Interviewer: The target is a YkgJ family cysteine cluster protein from a Candidatus Aminicenantes bacterium: MSFFHSSDSLAFNLNLHSPFDFICLKCCSCCYQRHIELNELEIARLSQFLEIPESELIKKFLIPGQKPSLRTKEDGSCIFLNQAGCQIHPARPLVCRLYPLGLLFGQDGEEKWGLMPTHPDCLGIFVQEKTLEEYLLSQGAIPYLQFERQLRNKGK

The starting binder is a nanobody, numbered sequentially along its chain: QVQLVESGGGLVQAGDSLRLSCAASGRTFSTAAMGWFRQALGKEREFVAVIFSPGGATYYTDSVKGRFTISRDNAKNTVYLQMNSLKPEDTAVYYCARHKSDGPGIINLGEDPFYWGQGTQVTVSS

Where does it sit?

Designer: Its CDR3 runs along target strand residues L103 to F105, beside helix residues L94, V95 and L98, while CDR2 covers target F12 and M116. All structures and binding outcomes here are computed, not measured.

Interviewer: Would T31->Y/N108->G likely compromise the binder's hold?

Designer: Yes, the predicted hold weakens. Originally, T31 in CDR1 meets target H35, and N108 in CDR3 meets target F105 and R152. Glycine removes that side chain, but the variant has no reliable placement, so the cause is unclear.

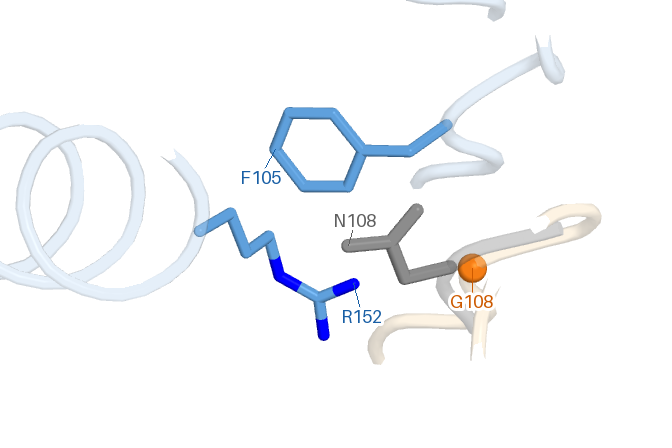
N108->G near target F105 and R152, with the old side chain gray, the new orange and target residues blue. Here and below, any dashes link polar atoms that lie close in one sampled model; the text follows the consensus of the predictions, so the two can differ.

Interviewer: Would A57->P make the binder better?

Designer: Probably, yes. In CDR2, alanine contacts target M116, while proline also reaches L10 and F12. Its rigid, nonpolar ring plausibly suits that hydrophobic patch. This becomes the working design.

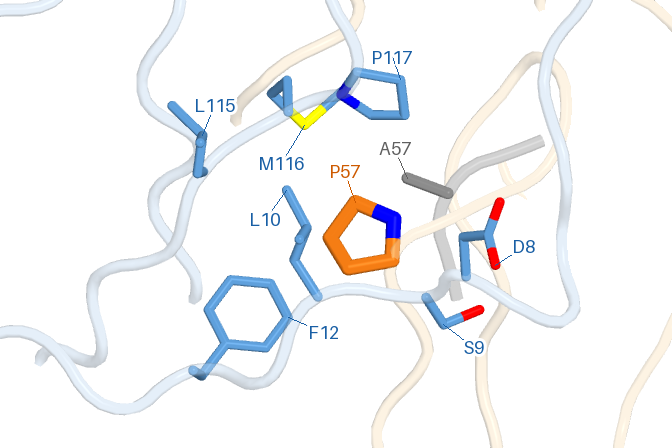
A57->P near target L10, F12 and M116.

Interviewer: How's binding affected by T58->S?

Designer: It isn't, really, in the prediction. This CDR2 threonine only brushes target S9, L10 and F12, and serine still brushes the last two, so the methyl group seems dispensable. The working design stands.

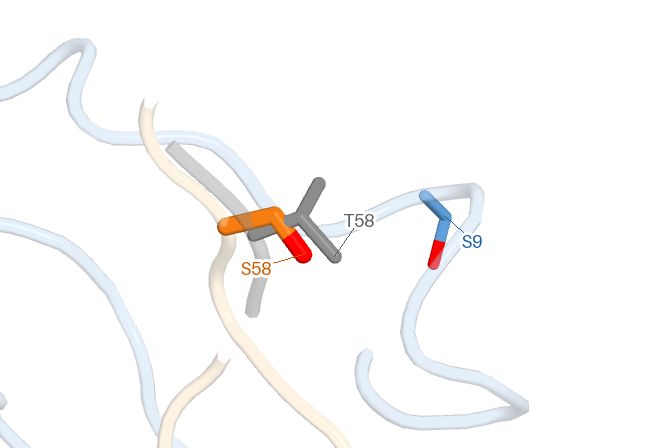
T58->S beside target S9.

Interviewer: Is binding impaired by N108->E/F114->N?

Designer: Yes, it's predicted to be. Glutamate keeps the contacts with target F105 and R152 and forms a salt bridge to R152. But CDR3 position 114 loses its contact with target Q66, and the binder shifts. Either substitution could be responsible, and neither stays.

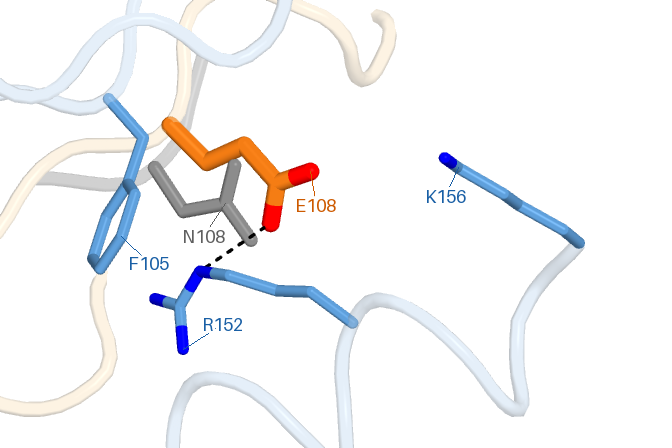
N108->E near target F105, R152 and K156.

Interviewer: Would Y59->R/G105->L likely loosen the hold?

Designer: Yes, severely, as modelled, and no dependable pose emerges. Y59 in CDR2 normally lies against target F12, L104 and K112, while G105 in CDR3 hydrogen-bonds backbone to backbone with target L103. Arginine might be repelled by K112, or leucine might crowd the strand.

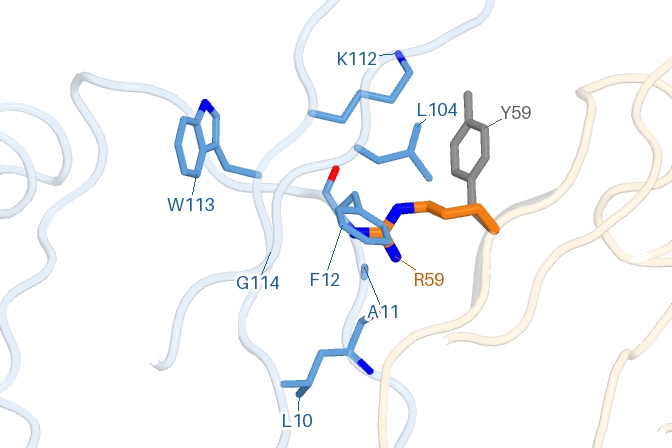
Y59->R, overlaid on the earlier pose, near target F12, L104 and K112.

Interviewer: Would D102->L/G103->N improve the binder?

Designer: Probably, yes. CDR3's D102 has a salt bridge to target K67 but sits near the acidic E37 and E148. Leucine instead meets target H35 and hydrogen-bonds to E37 through its backbone. Where glycine only grazed the surface, N103 contacts target E37 and V95 and hydrogen-bonds to E37's backbone. Relieved repulsion and new bonds may both help. Both substitutions join the working design.

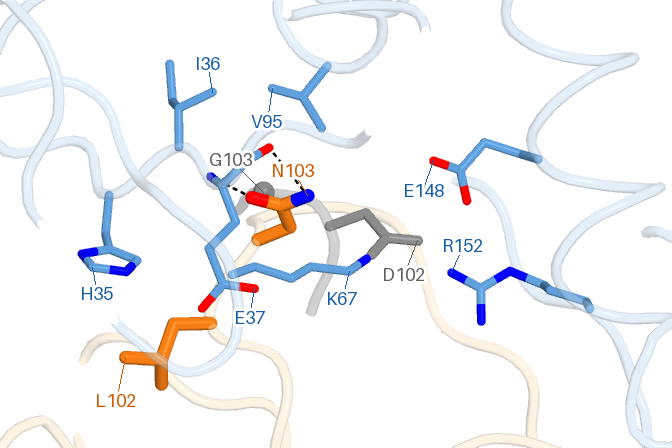
D102->L/G103->N near target H35, E37, K67, V95 and E148.

Interviewer: How's binding affected by F52->Y/N108->Y?

Designer: Very negatively, the prediction says. F52 in CDR2 normally rests against target F12 and M116, and N108 against F105 and R152. Both replacements are larger and might not fit, but without a trustworthy pose that remains a guess.

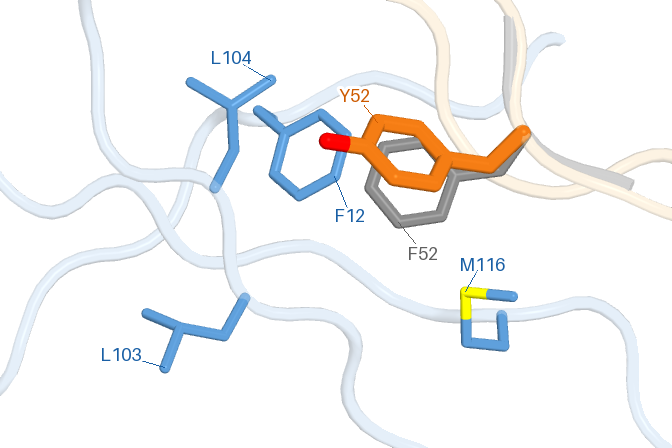
F52->Y, overlaid on the earlier pose, near target F12, L104 and M116.

Interviewer: Is binding impaired by S101->R?

Designer: Yes, it's expected to suffer. This CDR3 serine hydrogen-bonds to target E37. Arginine gives up that bond and brings its positive charge near target K67. Serine stays.

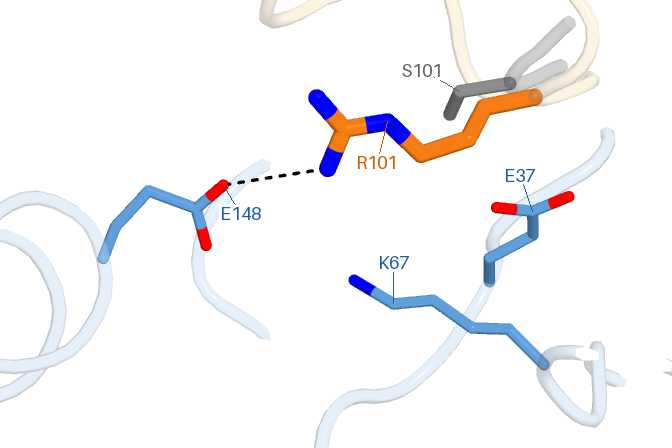
S101->R near target E37, K67 and E148.

Interviewer: Would Y59->F/I106->K likely compromise the hold?

Designer: Yes, the computed loss is large. Phenylalanine keeps tyrosine's contacts. In CDR3, I106 nestles against target L94, V95 and L98, whereas lysine leaves L94 and L98 and forms a salt bridge with E148. Hydrogen bonds from binder L102 and N103 to target E37 also go. Abandoning the hydrophobic patch is the likelier cause, though it isn't isolated.

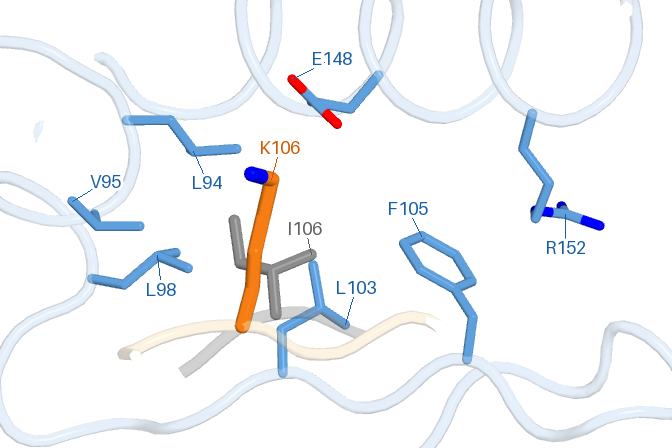
I106->K near target L94, V95, L98 and E148.

Interviewer: Would S101->D make the binder better?

Designer: Probably not; it looks worse. The hydrogen bond to target E37 gives way to neighboring negative charges. Since arginine also fares worse, keeping that bond may matter more than the choice of charge.

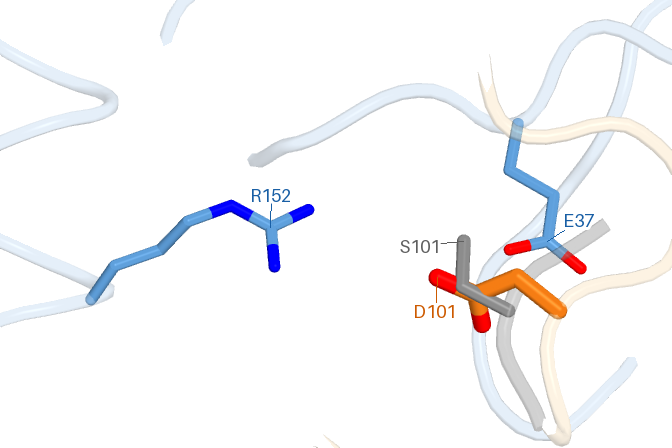
S101->D near target E37 and R152.

Interviewer: How's binding affected by F52->W/E111->D?

Designer: Predicted binding falls sharply. Tryptophan keeps target F12 and M116 and adds G102, while CDR3 position 111 only skims target R152 and K156 either way. Binder N103 loses its grip on target E37, so the bigger ring may displace CDR3, though aspartate could contribute.

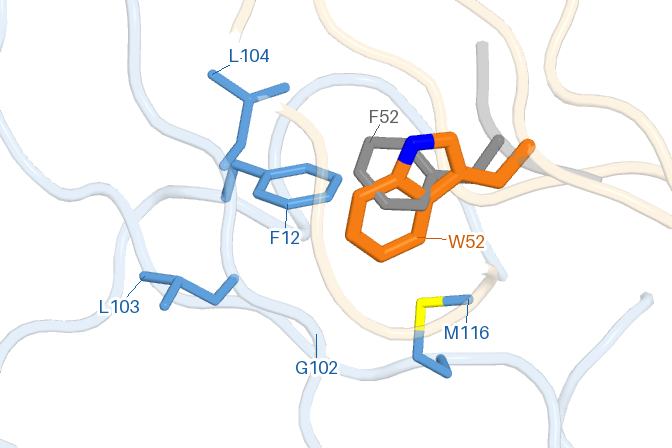
F52->W near target F12, G102 and M116.

Interviewer: Is binding impaired by N108->D/G110->F?

Designer: Yes, according to the prediction. Aspartate keeps asparagine's contacts and adds a salt bridge to target R152. Phenylalanine presses against target G106 and Q107, which CDR3's glycine only brushed. These gains don't explain the decline; perhaps the loop needs glycine's flexibility.

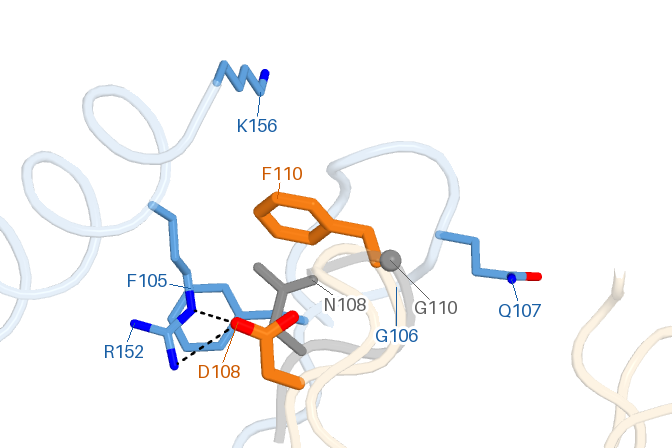
N108->D/G110->F near target F105, G106, Q107 and R152.

Interviewer: Would G56->N/I107->V likely weaken the hold?

Designer: Unlikely; it would probably tighten. In CDR2, G56 grazes target L10, M116 and P117, while asparagine makes no lasting contact. In CDR3, valine keeps isoleucine's backbone bonds to target L103 and F105 but lets go of L104, which binder F52 now meets. Binder P57 trades target A11, F12 and L115 for P117, and framework R45 hydrogen-bonds to target Q107. The benefit may lie in this resettling. Both substitutions enter the working design.

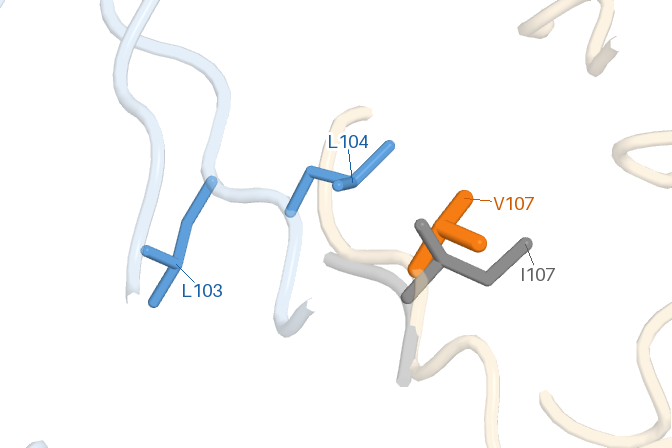
I107->V beside target L103 and L104.

Interviewer: Would S101->R improve this working design?

Designer: Probably not; it looks worse here too. Arginine now forms a salt bridge with target E148, yet serine's hydrogen bond to E37 is again missing, a loss common to every replacement tried here.

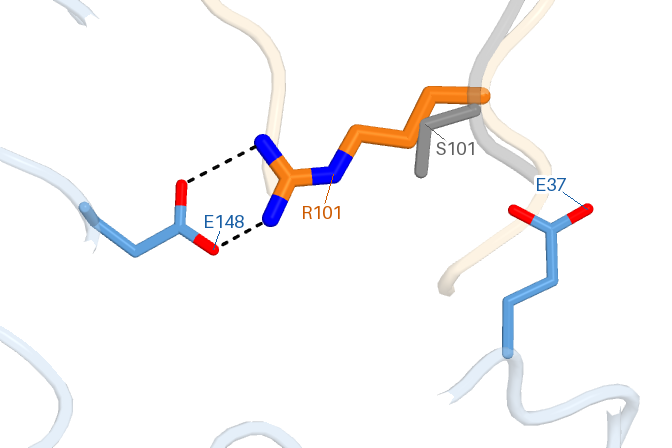
S101->R near target E37 and E148.

Interviewer: How's binding affected by L102->E/N103->S?

Designer: Very negatively, as modelled. Glutamate loses leucine's contact with target H35 and its backbone bond to E37. Serine still bonds to E37's backbone but lacks asparagine's packing against E37 and V95. The binder shifts, and its framework releases target Q107. An acid near E37 and reduced packing could both hurt.

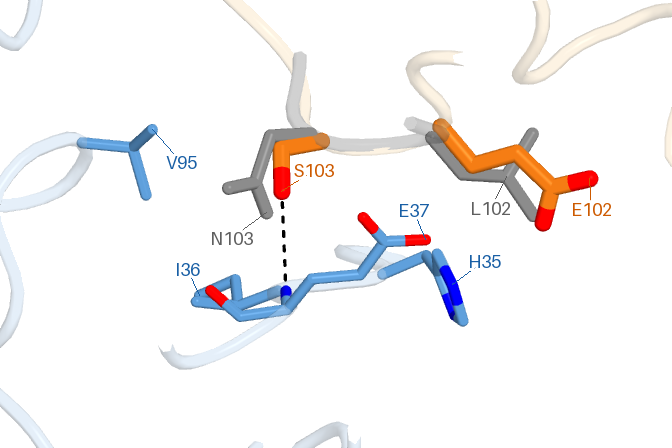
L102->E/N103->S near target H35, E37 and V95.

Interviewer: Is binding impaired by T58->S at this point?

Designer: No, it's predicted to be preserved. Threonine lightly touches target S9 to F12, and serine D8 to L10, so neither side chain seems to contribute much. Threonine stays.

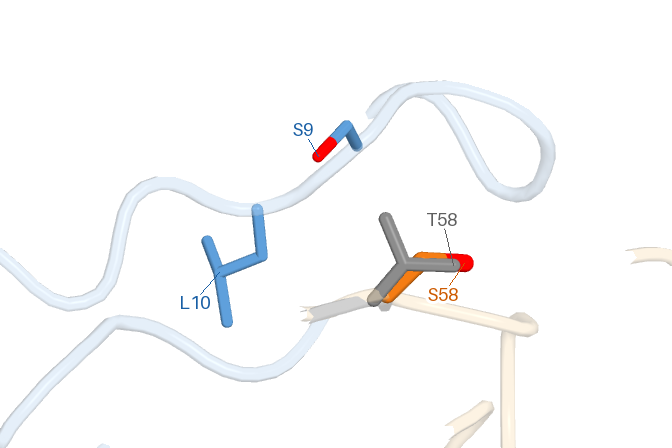
T58->S beside target S9 and L10.

Interviewer: Which design comes out best overall?

Designer: The one carrying G56->N/A57->P/D102->L/G103->N/I107->V, with a confidently modelled interface and far better predicted binding than the start: QVQLVESGGGLVQAGDSLRLSCAASGRTFSTAAMGWFRQALGKEREFVAVIFSPGNPTYYTDSVKGRFTISRDNAKNTVYLQMNSLKPEDTAVYYCARHKSLNPGIVNLGEDPFYWGQGTQVTVSS

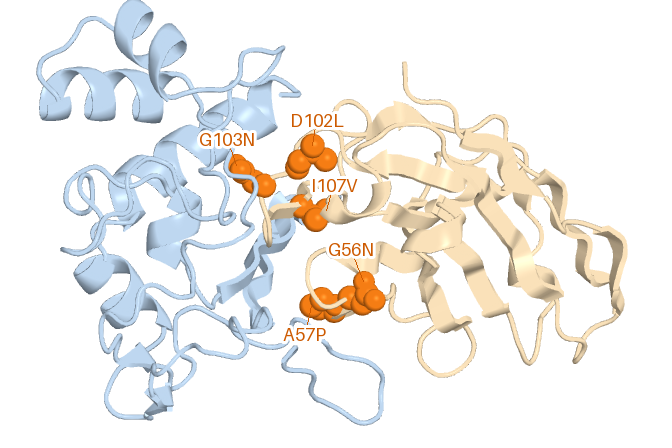
The final complex, with the target pale blue, the binder pale orange and changed side chains as orange spheres.

Interviewer: So what does this target want from a binder?

Designer: The predictions favor a CDR3 whose backbone pairs with target L103 and F105, using G105, V107 and L109, with hydrophobic I106 against target L94 and L98. Near target E37 they favor uncharged residues: a small hydrogen-bonding serine at 101, leucine at 102 and asparagine at 103. In CDR2 they favor F52 and Y59 over target F12 and L104, and proline at 57 against M116, while 58 accepts threonine or serine. Framework R45 and F47 hold target Q107.

They disfavor charge at binder 101 and, less certainly because those substitutions come in pairs, acids at 102, charge at 106, larger rings at 52 and replacing N108. No variant that adds a salt bridge is predicted to bind better, so shape, nonpolar packing and hydrogen bonds look like the better guides.